Q: A tryptophan among phenylalanines marks this site on a bacterial two-component response regulator. What meets it in this 69-residue minibinder?
Target: MGPFVESILLVEDDHNDEQLLRRAFNKAGIAMPVKTVRNGDEAVAYLEGESPYNNRAEHPYPGIVILDLKLPRRSGFEVLEWIRTRTNDTKLLPVVVLSSSSVAKDVNRAYSLGANSYLSKPYRSAEFMELAQKFRDYWLQINEDPFISPNVSA
Starting binder: SPEEVIFEIIEKFEQQPEVREEAEELRRLAERAFARAREKGDEEDLNDVELAFFILLEILIARWRRRRR

Structure prediction before any mutation:
Amino acid sequence: MGPFVESILLVEDDHNDEQLLRRAFNKAGIAMPVKTVRNGDEAVAYLEGESPYNNRAEHPYPGIVILDLKLPRRSGFEVLEWIRTRTNDTKLLPVVVLSSSSVAKDVNRAYSLGANSYLSKPYRSAEFMELAQKFRDYWLQINEDPFISPNVSA
Amino acid sequence: SPEEVIFEIIEKFEQQPEVREEAEELRRLAERAFARAREKGDEEDLNDVELAFFILLEILIARWRRRRR
């Protein structure tokens, strides 16, 4: 289709929240393959291509991970840390955290572990305004050369 | 507004040769999606479109970072 033919790996144990994401792409008119796993151990197995995820035609390697923090078994924080400690290109995967937690401790921890974005459920206008302000502060209002990564100026 | 920020970021990345075509396509998709959501007047549809495009922006940015290396 367009240049955004990517697979999304959704790590979410709640069926209603899974359908919310699928609905969002449908309303946007974007056909994105969304593959869902229900816990942190499945997320790791999927990314490593372990059984039952060993057929990449059926379980494509994703272009982005959408990650709930509150997962059974391996938590979302543990999955995020696992991703960022890989030695291959998996550590560079964009990770968007979608979580019912809005407490600053969880948000700060997710970003310190390498999350690209954090959005609190439920996704109402206030939450999108907060996310938008972070994007603006980083990409538009910080008077930096767009060729300089946010992580370079340290 | 979130819609305004989405378009502002798209415009910035349209100026980056590594992802200009992707950013231009993303603009066209966003123009159609937000116009459709506004015509319906449904705040839930607007939030859905905003969610989708923030996710797509993360993909765009990740591609830009990879291609600059």

A: The binder's first and third helices flank that residue, the target's Trp139. All structures and outcomes here are computed, with no binding measured. Swaps are in the binder, and the partners they touch are the target's. Each variant is compared with the template, the best design so far.

Q: What do V5T and E58A do?

A: They are predicted to impair binding. Thr5, in the first helix, adds a hydrogen bond to Arg136. In the third helix, Ala58 gives up glutamate's packing on Val96, Asn116 and Phe135 and holds Ser117 only through backbone, a plausible cost.

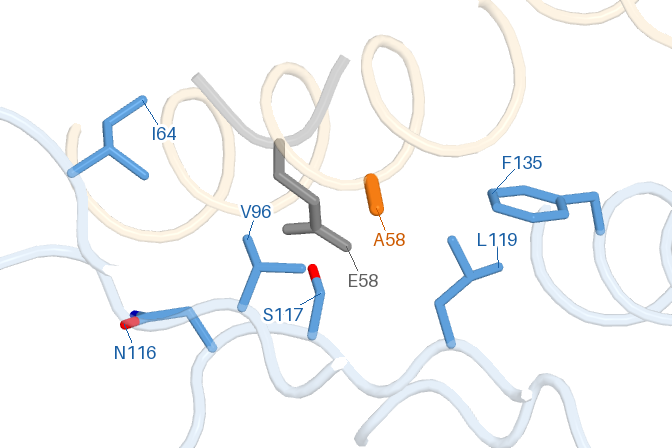
E58A near the target's Val96, Ser117 and Phe135, with the old side chain gray, the new one orange and target residues blue. Here and below, any dashes link polar atoms that lie close in one sampled model; only those that persist from model to model count as bonds in the text.

Q: And E58Q with R68K?

A: The pair is predicted to be neutral, so the template stays. Gln58 still hydrogen-bonds to Ser117 and touches Val96 and Phe135, suggesting that the charge is dispensable. Near the binder's end, Lys68 shifts from Phe147 to Pro146.

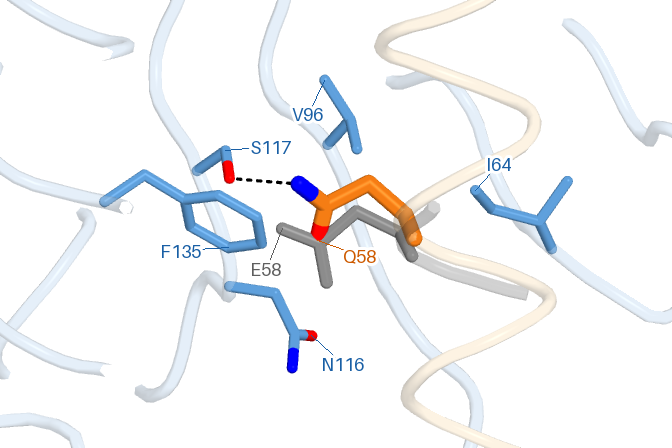
E58Q with the target's Val96, Ser117 and Phe135.

Q: How about E22M, E43D, A52E and I59L?

A: The modelled interaction gets much weaker, with no reliable placement of the binder. In the template, Ala52 rests on Phe25 and Ile59 on Phe4 and Ile64. A charge against Phe25 could be costly, but no swap is isolated.

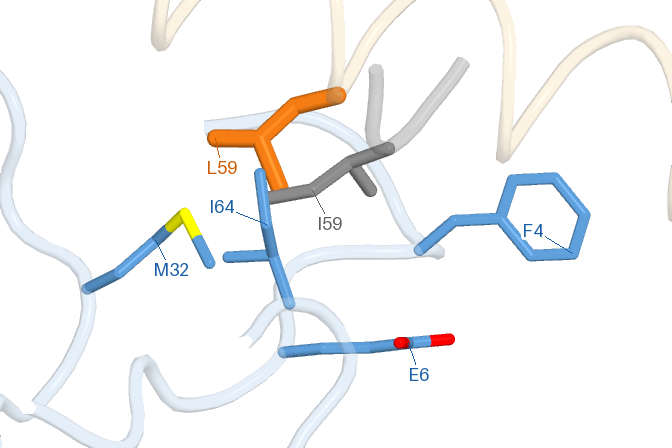
I59L beside the target's Phe4, Met32 and Ile64.

Q: What of V5M, I9M, E25M and E44L?

A: They are predicted to destabilize the complex severely, leaving its arrangement uncertain. The methionines at 5 and 9 might fit poorly around Ala132 and Trp139, and Leu44 cannot keep glutamate's salt bridge to Arg23.

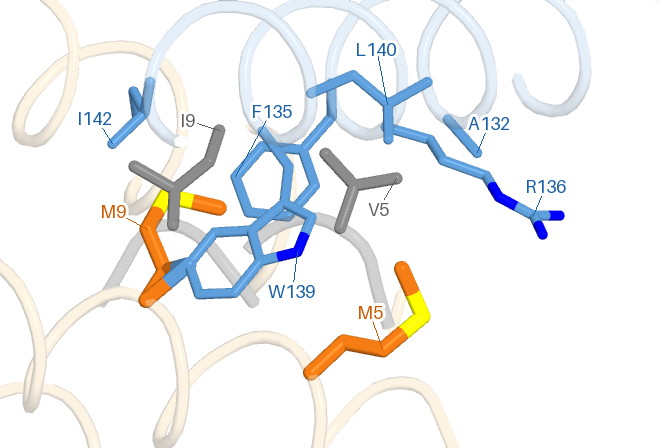
I9M and V5M near the target's Ala132, Phe135 and Trp139.

Q: What happens with Q16K and E50L?

A: This variant comes out ahead in the prediction and becomes the template. Lys16, in a loop, trades packing on Pro146 and Phe147 for a salt bridge to Glu144. Leu50 touches Phe128 as glutamate did, but should suit an aromatic ring better. Either could account for the gain.

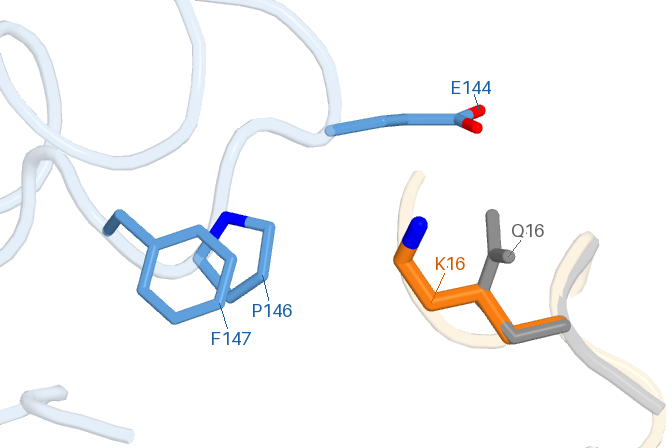
Q16K with the target's Glu144, Pro146 and Phe147.

Q: And A33V, E58G, R65K and R69F?

A: Together they are predicted to be strongly deleterious. Gly58 has only a backbone bond to Ser117 and may loosen its helix. Lys65 leaves Trp139 for Asn116's backbone, Val33 stays on Ala28, and Phe69 reaches Phe147.

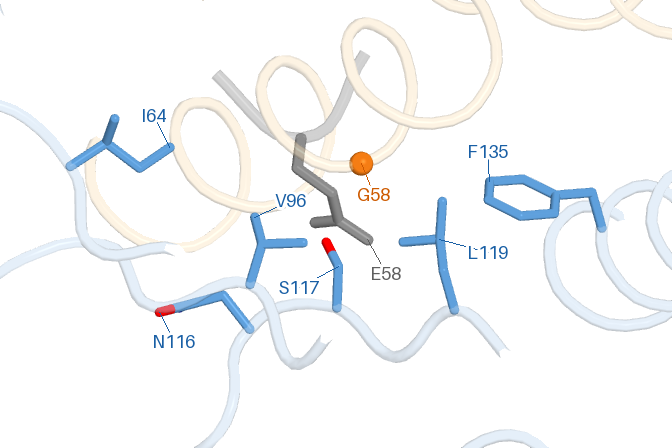
E58G near the target's Val96, Ser117 and Phe135.

Q: How do S1T and I9R fare?

A: The modelled interaction gets weaker. Position 1 only grazes Met129 either way. Arg9 keeps Leu140 but loses Phe135 and Trp139, so a long, charged side chain may be unwelcome by these rings.

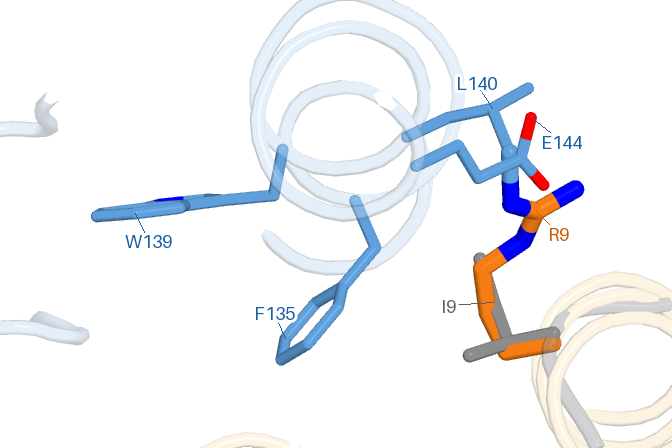
I9R beside the target's Phe135, Trp139 and Leu140.

Q: What about V5M with E58L?

A: They fall far behind in the prediction. Met5 adds contact with Gln133. Leu58 touches Ile64 and Phe135 but cannot hydrogen-bond to Ser117, hinting that hydrophobic packing alone is insufficient there.

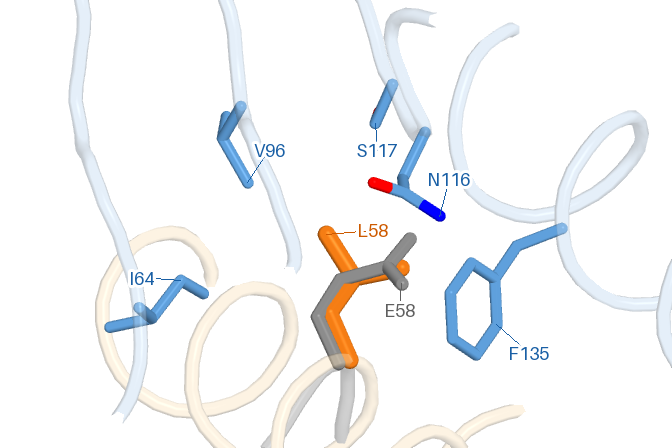
E58L with the target's Ile64, Ser117 and Phe135.

Q: And E58F with R65E?

A: These are predicted to impair binding greatly. Phe58 keeps glutamate's neighbors but lacks its hydrogen bond. Glu65 only brushes Trp139, where arginine packed against it and Val152 and bonded to Ser149.

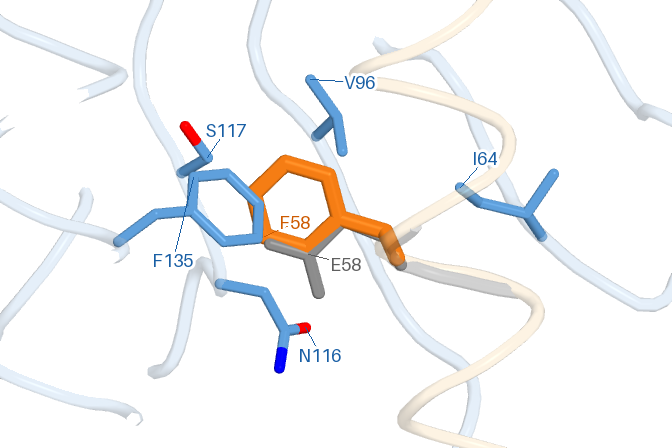
E58F among the target's Val96, Asn116, Ser117 and Phe135.

Q: What comes of I9G, I59Y, R65E and R69Q?

A: They are predicted to stabilize the complex, and all enter the template. Tyr59 keeps isoleucine's contacts with Phe4, Glu6 and Ile64, adds Met32 and Gly63, and hydrogen-bonds to Glu6. Gly9 nearly lets go of the target while the binder's Val5 reaches Phe135 and Trp139, perhaps using the freed space. Glu65 bonds to Tyr138, and Gln69 has no lasting partner. The credit cannot be divided, though R65E's presence here casts suspicion on Phe58 in the previous variant.

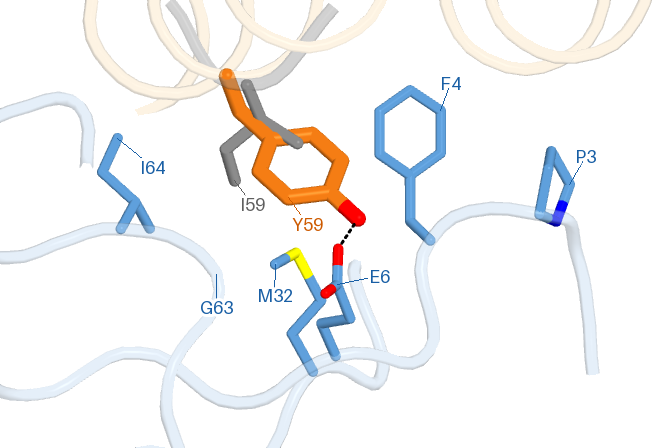
I59Y with the target's Phe4, Glu6, Met32 and Ile64.

Q: How about A52K and E58R?

A: The modelled interaction gets far weaker, and no dependable pose emerges. The template's Glu58 now pairs with Lys134, which arginine would likely repel. Lys52 puts bulk and charge where alanine fits against Ala24 and Phe25.

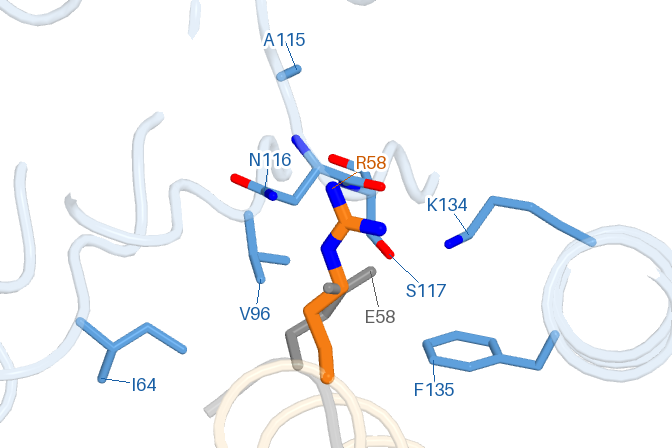
E58R, laid onto the earlier design's pose, near the target's Ser117, Lys134 and Phe135.

Q: And A33R, F53M, A62V and E65L?

A: The set is predicted to be highly deleterious. Arg33, in the second helix, bonds to Lys27's backbone, Met53 nearly loses Ala28, and Val62 stays on Pro94. Leu65 trades the Tyr138 bond for packing on Trp139 and Phe147. These contacts reveal no clear culprit.

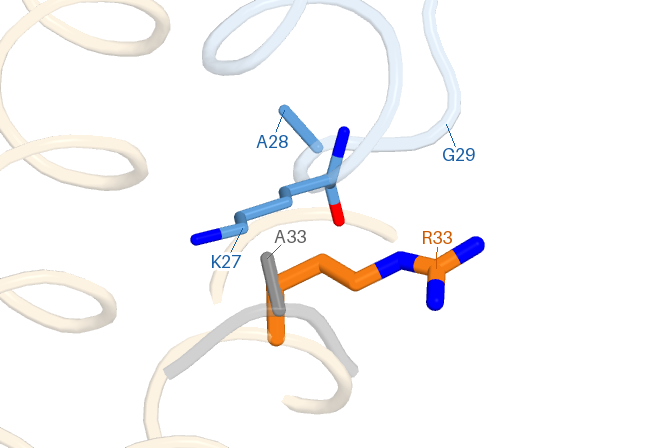
A33R beside the target's Lys27, Ala28 and Gly29.

Q: What do K12E, F13M, K16R and L56M do?

A: Predicted binding is essentially unchanged, and the template stays. Positions 12 and 13 keep Trp139 but lose Ile142, while Glu12 and Arg16 bond to Asn143. Met56 exchanges Phe25 for Phe4 and Met32. Gains and losses may cancel.

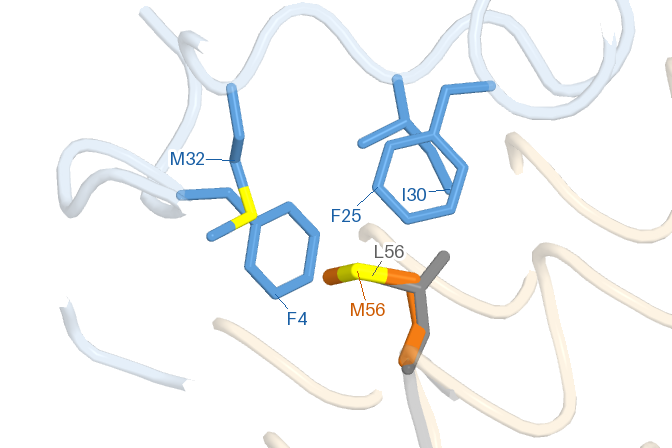
L56M among the target's Phe4, Phe25, Ile30 and Met32.

Q: And P2A with F13L?

A: They come out level in the prediction and are not kept. Ala2 retains Phe128 but drops Met129 and Ala132, and Leu13 retains Trp139 but drops Ile142. The lost contacts appear to matter little.

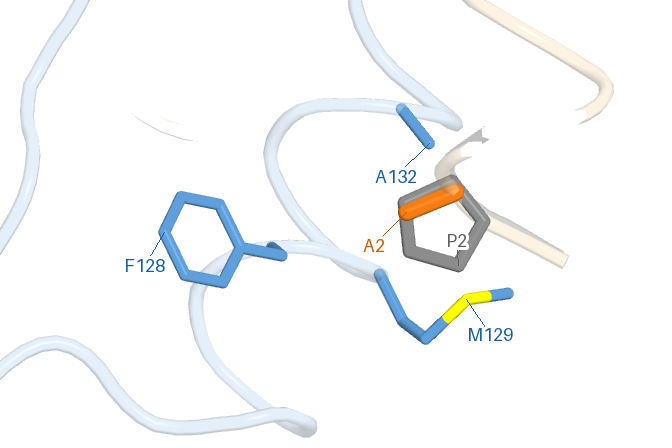
P2A near the target's Phe128, Met129 and Ala132.

Q: What about L51M and I55M?

A: They are predicted to destabilize the complex substantially. In the middle of the third helix, Met51 trades Leu98 for Leu119, while Met55 adds Leu21, Val96 and Leu98 to Phe25 and Ile66. Despite that wider reach, flexible methionines may fit this hydrophobic surface less snugly than branched residues.

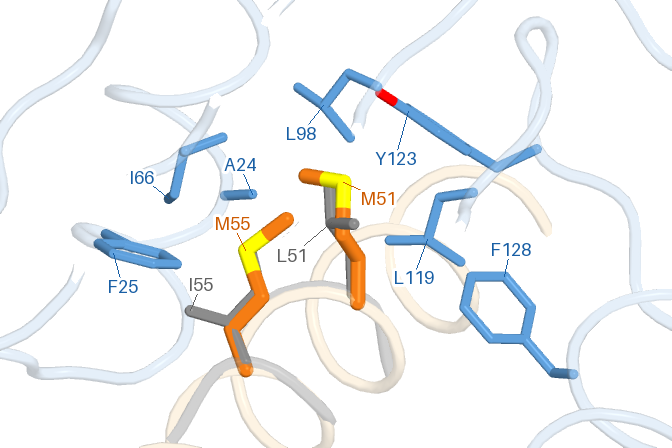
L51M and I55M with the target's Phe25, Ile66, Leu98 and Phe128.

Q: How do K12H and F13W fare?

A: The variant comes out behind in the prediction. His12 leaves Trp139 and Ile142 for a bond to Asn143, and Trp13 keeps only Trp139. The neutral variants also lose Ile142 contacts, so leaving Trp139 at position 12, or added bulk, is a likelier cause.

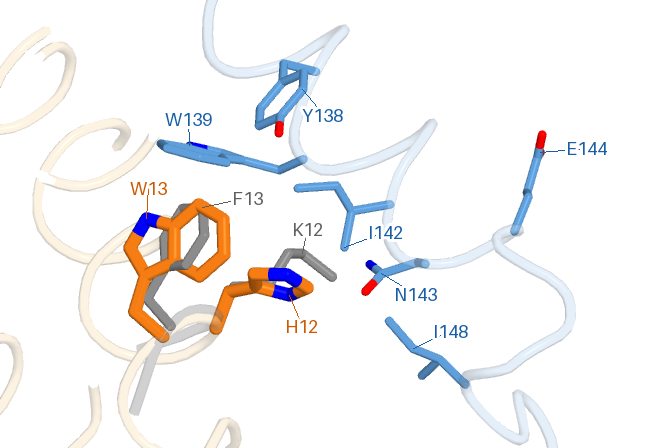
K12H and F13W near the target's Trp139, Ile142 and Asn143.

Q: Which design is best overall?

A: The one carrying I9G, Q16K, E50L, I59Y, R65E and R69Q. It comes out far ahead of the start in the prediction, with a confidently modelled interface.
Final binder: SPEEVIFEGIEKFEQKPEVREEAEELRRLAERAFARAREKGDEEDLNDVLLAFFILLEYLIARWERRRQ

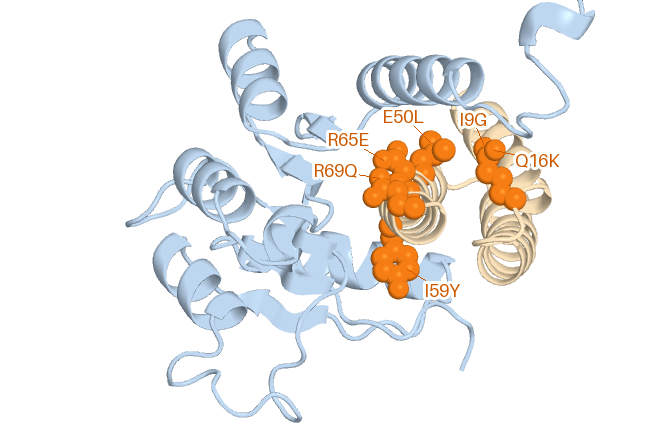
The final complex, with the target pale blue, the binder pale orange and side chains that differ from the start as orange spheres.

Q: So what does this target want from a binder?

A: The predictions favor a helix laying Leu51, Phe54, Ile55 and Leu57 across the target's hydrophobic face, which includes Phe25, Ile66, Phe128 and Phe135. They favor small Ala52 against Phe25, and glutamate or glutamine at 58 to hydrogen-bond with Ser117. Leu50 on Phe128, Tyr59 reaching Glu6, and Val5 with Gly9 near Trp139 belong to the best design, though none is tested alone. At the rim, the binder's Asp45 and Asp48 pair with the target's Lys27, and Asp48 also with Arg23.

Binder positions 2, 13 and 56 seem to tolerate modest changes. With the caution that swaps come in groups, the predictions favor avoiding charge at 52, methionines at 51 and 55, long side chains at 5 and 9, and tiny, hydrophobic or positive residues at 58.